Target, the peptidase M10 metallopeptidase domain-containing protein from Lactobacillales: MGNKIKQKKVLVGVIMVMFFCVFMKPEKADAYALWNYWLGGSNKILRYNQPGTKHSLQVAHADIHWNKQSPGTIQRMDRAANVRLYDVNKGANKVGGVTSSGNRTIEFNDYYMIRSNHPYKEEFGFMIATHEFGHALGLWHSPGSKNVMYASFGPGVVNNLPTADDRAGLLASKRRW

Starting minibinder: MRRPRRNGTPARRRADEERARQDAELALSNLRFLKRTGQTDDLTDAEKEHIVDDVMATLPVAGLRARLRRVLFG

A model of the two together, with the target as the first chain:
Amino acid sequence: MGNKIKQKKVLVGVIMVMFFCVFMKPEKADAYALWNYWLGGSNKILRYNQPGTKHSLQVAHADIHWNKQSPGTIQRMDRAANVRLYDVNKGANKVGGVTSSGNRTIEFNDYYMIRSNHPYKEEFGFMIATHEFGHALGLWHSPGSKNVMYASFGPGVVNNLPTADDRAGLLASKRRW
Amino acid sequence: MRRPRRNGTPARRRADEERARQDAELALSNLRFLKRTGQTDDLTDAEKEHIVDDVMATLPVAGLRARLRRVLFG
């Protein structure tokens, strides 16, 4: 249902009443995009292990806020995890993190995860963790500049919390997988 | 679960302890940011305990649990 709604605005032809376009319930214009992969289990739960990352606060933030969108979606499970988390420092390569379907991993780049490492001094780590978990949950990048799944970050673009569009994407992904 | 610490030079142990302290201060700094920006306002007590437990699971630094709780519940 949500996946089938095109991004373009629905223009309502005015035919019957002076204000009858108000009476049509327009389809929600969902901007989210779905990735070709889901890294969770067939039970629609994404299990991750945490010991490979020092960014446990940012991971807990991501866990909690996706679960607020759809309860029970993400669980920390050091055994039987679907996805393994780990840290690297790849410097100022413009990539905060990488979710890999082949390796079933989420990689965090310490350069951007740690405010003091980069010249922007922004707290990108919460957004990066939430964004990468969104990829693991089957979401791709979306055009809404306030969405967690927006493709970019930088000064003034630090989207820490899933939006209604991010939620719609999550629900569509869970129906698909 | 936990492996005994039977191997490690004094220098490596000191380096590991210093790294853990640095990581703990980073976690506290990040948590203060969340609180300062209102992003902990909608968390339930259970969610706050979840945060503390998850951080402590990877950063078992003396005194850190109390400091985390002070930020979240103070």

All structures and changes in binding described here are predictions, not measurements.

## Mutant 1

Q: What happens with valine in place of Leu26 and arginine in place of Leu31, in the binder's first helix?

A: Computed binding goes down sharply. In the parent, Leu26 rests on target Ile114 and Leu31 on target Leu57; the mutant has no reliable pose. A charge beside Leu57 may be costly, but neither change is tested alone.

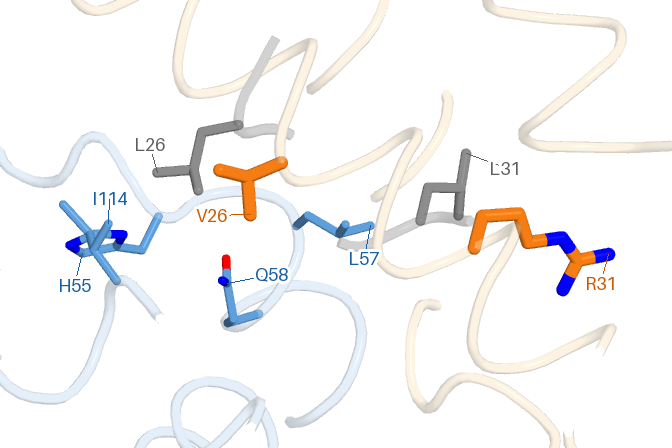
Valine at 26 and arginine at 31, overlaid on the parent's pose near target Ile114 and Leu57, with old side chains gray, new ones orange and target residues blue. Each close-up shows one of several predicted models, with close polar atoms joined by dashes; the description keeps to bonds found in a majority of the models.

## Mutant 2

Q: What does glutamine in place of Glu47, in the second helix, do?

A: It is predicted to weaken binding greatly. Glu47 lies against target Ile64 and forms a salt bridge with target Lys68. Glutamine is similar in size but neutral, and gives no dependable pose, suggesting that the charge matters.

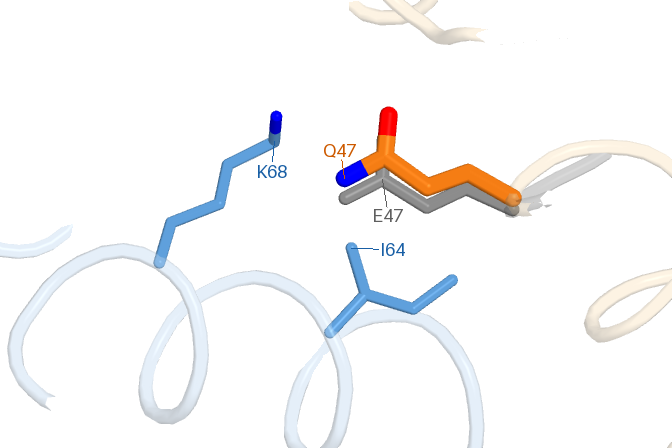
Glutamine in place of Glu47, overlaid on the parent's pose beside target Ile64 and Lys68.

## Mutant 3

Q: How does the binder fare with glutamate in place of Arg12 and phenylalanine in place of His50, one in each helix?

A: It is predicted to bind worse. Position 12 makes no lasting contact either way. Phe50 keeps the contact with target Ile64 and leans on target Ala60 and Asp63, but loses histidine's hydrogen bond to Asp63. A nonpolar ring may suit that carboxylate poorly, though the charge reversal at 12 could contribute.

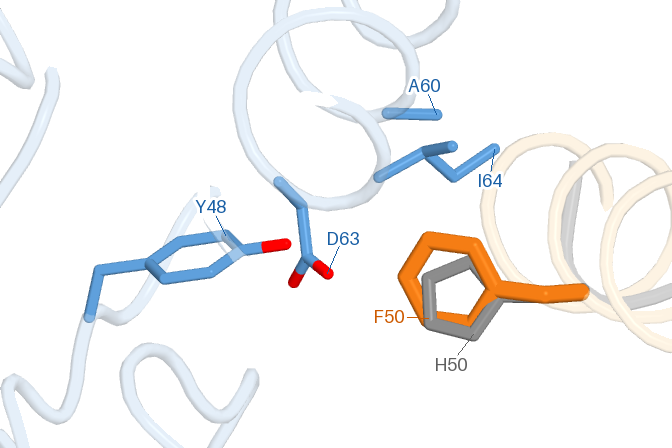
Phenylalanine in place of His50, with target Ala60, Asp63 and Ile64.

## Mutant 4

Q: What about methionine in place of Leu31, with glycine in place of Ala57 in the binder's second helix?

A: Computed binding is about level, and the parent stays. Methionine, also hydrophobic, keeps the contact with target Leu57, while binder position 57 still only grazes target Arg76. New packing elsewhere, on target Leu57 and Ala60, may offset lost hydrogen bonds to target Asp63 and Gln50.

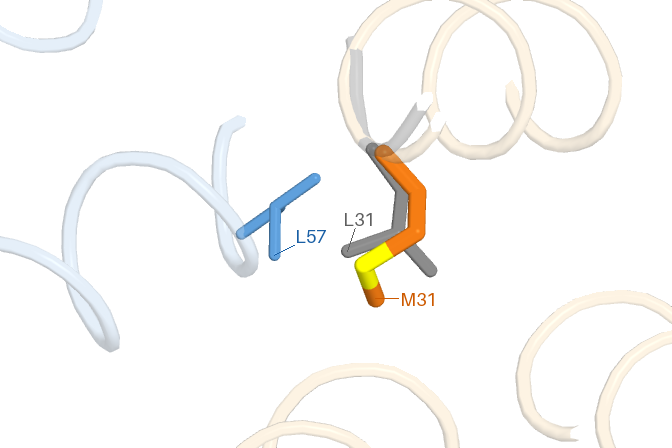
Methionine in place of Leu31, with target Leu57.

## Mutant 5

Q: What follows from isoleucine in place of Leu43, in the loop between the helices?

A: This change is expected to hurt. Leu43 brushes target Ile64, His65 and Lys68; isoleucine no longer reaches His65. Binder His50 also loses its packing on Ile64, and binder Asp54 its backbone hydrogen bond with target Gln50, so branching nearer the backbone may shift the second helix.

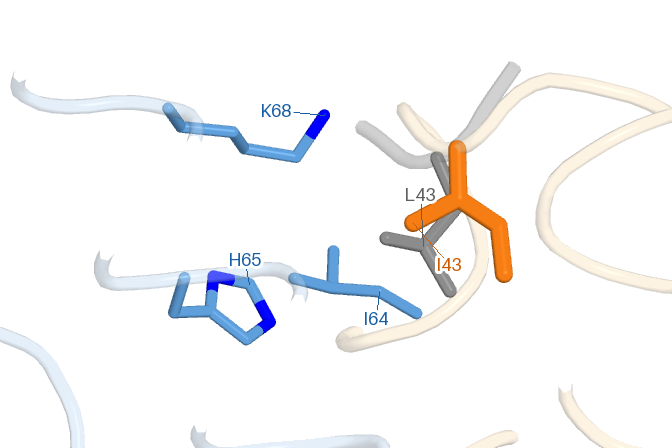
Isoleucine in place of Leu43, with target Ile64, His65 and Lys68.

## Mutant 6

Q: How does valine in place of Glu47 compare with the parent?

A: It is predicted to bind far worse, with no trustworthy pose. Valine might suit target Ile64, but cannot replace the salt bridge to target Lys68.

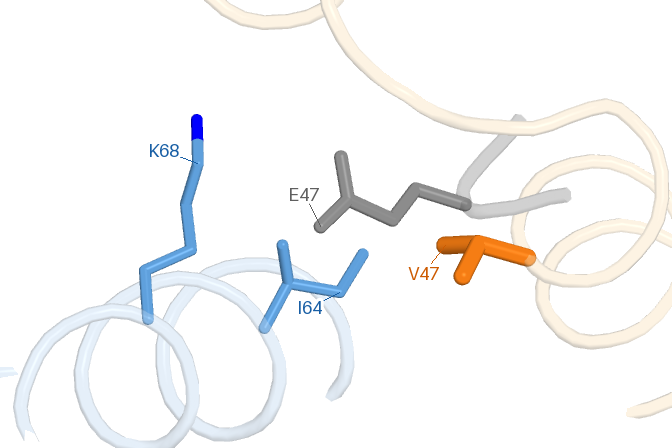
Valine in place of Glu47, with target Ile64 and Lys68.

## Mutant 7

Q: What comes of arginine in place of Gln39, in the connecting loop, with serine in place of Glu47?

A: Computed binding falls steeply, and the pose is uncertain. The parent's Gln39 touches and hydrogen-bonds to target Asn160. Losing Glu47's salt bridge could be enough to explain the fall, so arginine's own effect is unknown.

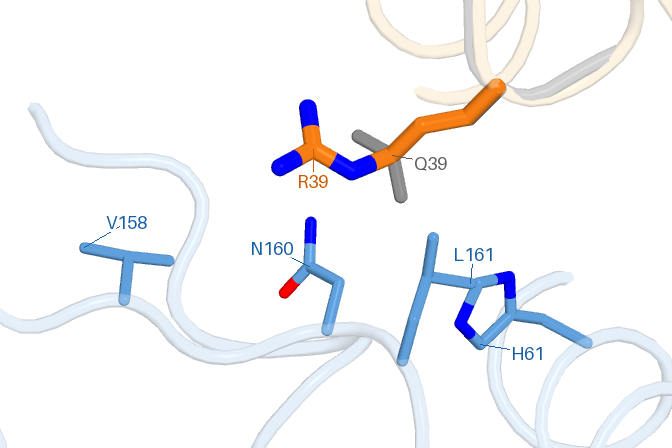
Arginine in place of Gln39, overlaid on the parent's pose near target His61 and Asn160.

## Mutant 8

Q: What is the effect of isoleucine in place of Glu47?

A: It is expected to hurt badly, and no convincing pose emerges. More hydrocarbon than valine offers apparently cannot make up for the missing charge opposite target Lys68.

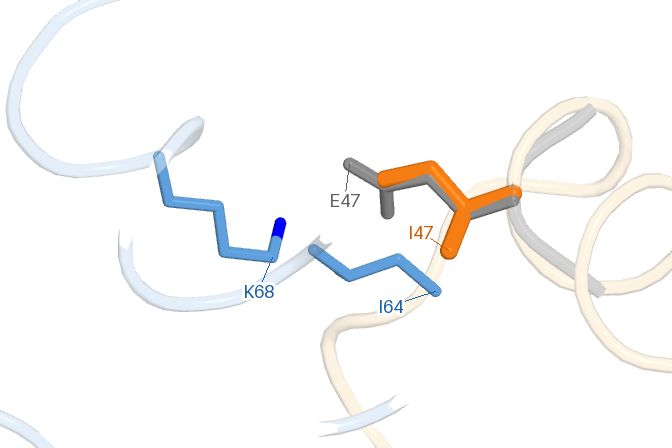
Isoleucine in place of Glu47, overlaid on the parent's pose by target Ile64 and Lys68.

## Mutant 9

Q: What does asparagine in place of Asp54, in the second helix, do?

A: It is predicted to strengthen binding greatly, and this mutant becomes the parent. Asp54 forms a salt bridge with target Arg76 but sits near the like charge of target Asp63. Asn54 keeps the backbone hydrogen bond with target Gln50 and adds hydrogen bonds to the target's Tyr48, Gln50, Arg76 and Ser56 backbone, while resting on Ala60. The neutral amide, which both donates and accepts hydrogen bonds, probably fits this polar patch while relieving repulsion.

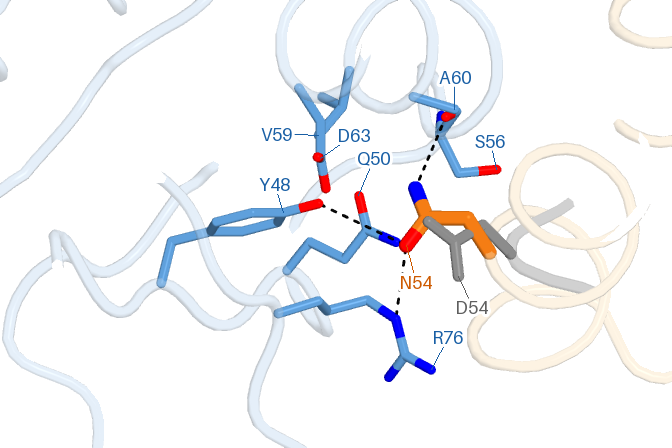
Asparagine in place of Asp54, with target Tyr48, Gln50, Ser56, Asp63 and Arg76.

## Mutant 10

Q: How does the new parent respond to phenylalanine in place of Leu31?

A: Computed binding drops a long way, leaving no reliable pose. Leucine and methionine both fit against target Leu57, so the rigid ring may be too bulky.

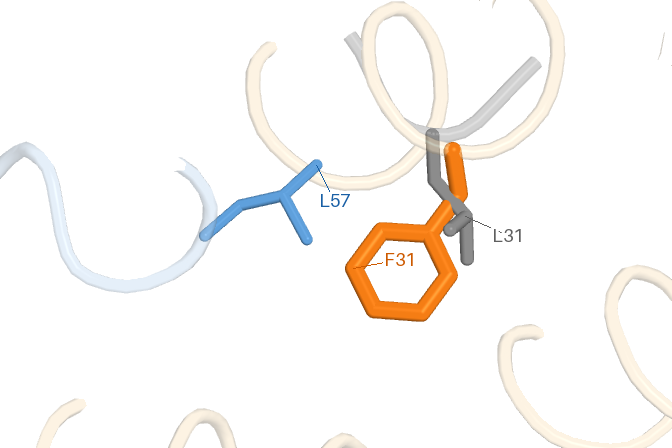
Phenylalanine in place of Leu31, with target Leu57.

## Mutant 11

Q: What happens with glutamate in place of Asp23 and glycine in place of Ala27, both in the first helix?

A: The mutant is predicted to bind much worse. Position 23 still meets target Lys54, and position 27 still skims target Leu57. Binder Asn54 loses its hydrogen bond to the target's Ser56 backbone, but the contacts hardly explain so large a drop. Glycine may loosen the helix.

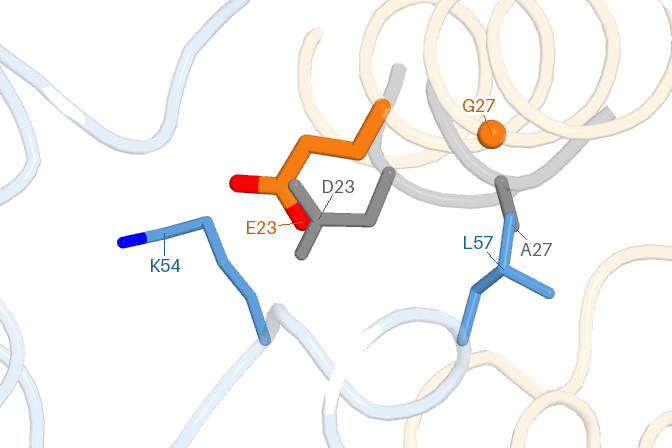
Glutamate at 23 and glycine at 27, with target Lys54 and Leu57.

## Mutant 12

Q: What about threonine in place of Ala27, together with isoleucine in place of Glu47?

A: The pair is expected to hurt severely. Thr27 sits more snugly on target Leu57 and Ile47 still meets target Ile64, but the salt bridge to target Lys68 is gone. Given mutant 8, that loss is the likelier cause.

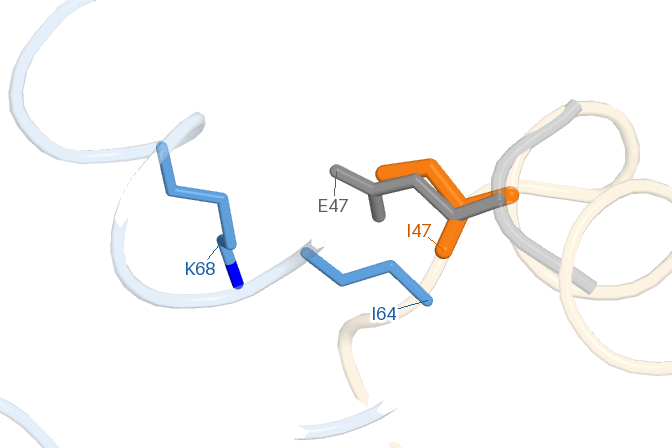
Isoleucine in place of Glu47, with target Ile64 and Lys68.

## Mutant 13

Q: What results from tryptophan in place of Ile51 and tyrosine in place of Asn54, in the second helix?

A: Predicted binding is far weaker, with no settled pose. In the parent, Ile51 lies against target Ile64 and Asn54 holds a web of hydrogen bonds. Large rings may crowd this face, and either change could be responsible.

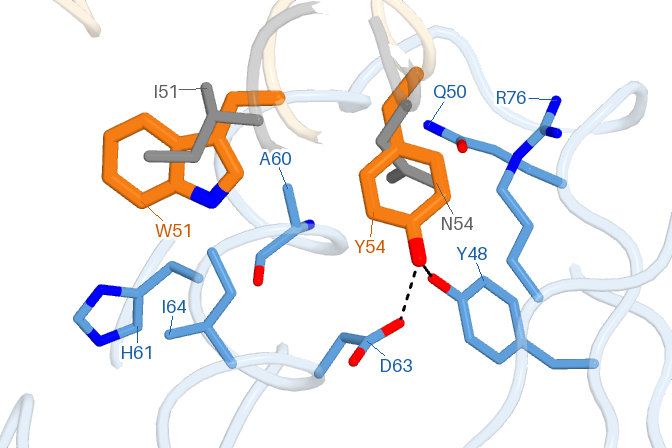
Tryptophan at 51 and tyrosine at 54, with target Tyr48, Gln50, Ile64 and Arg76.

## Mutant 14

Q: What comes of leucine in place of Arg2, near the binder's N terminus, and glycine in place of Asn30, in the first helix?

A: Computed binding goes up, and both changes pass into the parent. Position 2 has no steady contact before or after. Asn30 presses on target Leu57 and Phe126, which glycine only grazes. Binder Ser29 loses a hydrogen bond to target Arg115, while binder Thr58 gains packing on target Gln50 and a hydrogen bond to target Ser56. Removing the side chain may let the binder settle differently, though the two changes are not separated.

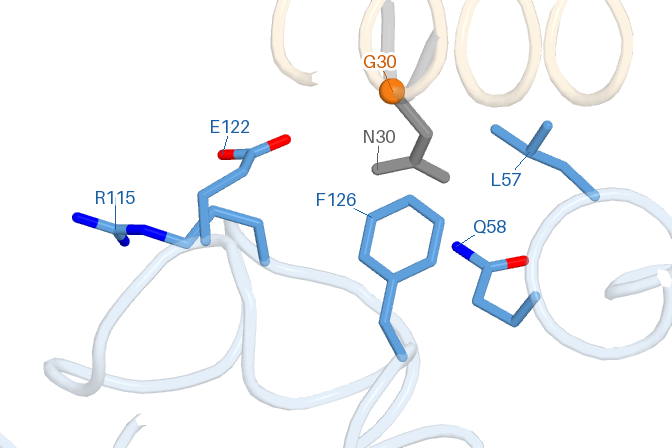
Glycine in place of Asn30, with target Leu57, Arg115, Glu122 and Phe126.

## Mutant 15

Q: How does phenylalanine in place of Leu34, in the first helix, fare?

A: It is predicted to weaken binding markedly. The ring keeps leucine's contact with target Phe126 and adds target His61, but binder Thr58 loses its hold on target Gln50 and Ser56. The extra bulk may lever the second helix away.

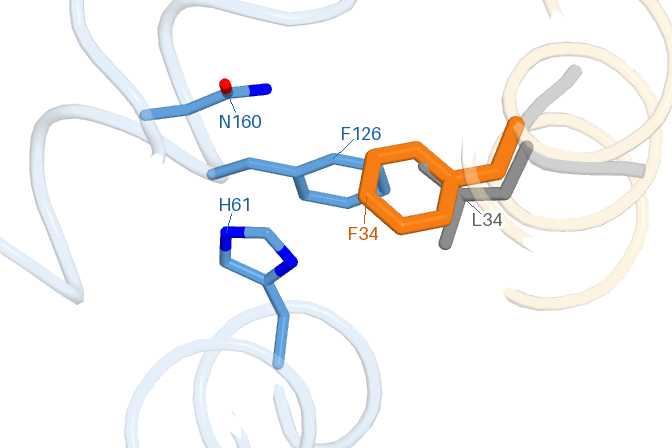
Phenylalanine in place of Leu34, with target His61, Phe126 and Asn160.

## What the predictions favor

The best design is mutant 14, which carries Leu2, Gly30 and Asn54 and is predicted to bind far better than the start: MLRPRRNGTPARRRADEERARQDAELALSGLRFLKRTGQTDDLTDAEKEHIVDNVMATLPVAGLRARLRRVLFG

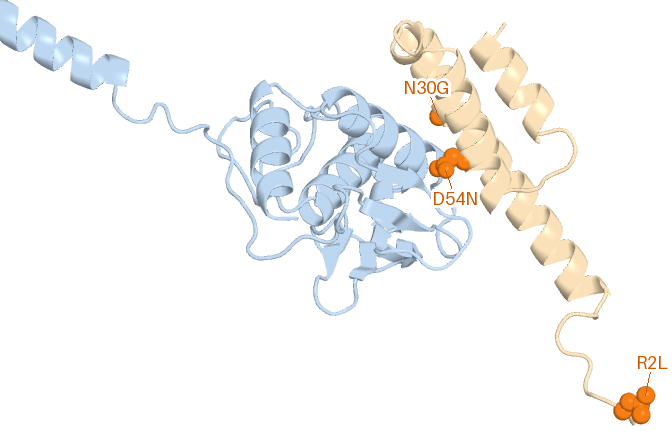
The final complex, with the target pale blue, the binder pale orange and side chains that differ from the start as orange spheres.

On the binder's second helix, the predictions favor glutamate at 47, opposite target Lys68, and a neutral amide at 54, among target Tyr48, Gln50, Ser56 and Arg76. Histidine at 50 appears to suit target Asp63, while binder Ile51 and Val55 cover target Ile64 and Leu57.

On the first helix, they favor medium-sized hydrophobic side chains: leucine or methionine at 31 against target Leu57, and leucine at 34 against target Phe126. Glycine at 30 may help. They disfavor removing the charge at 47, keeping aspartate at 54 beside target Asp63, isoleucine at 43, and phenylalanine at 31 or 34.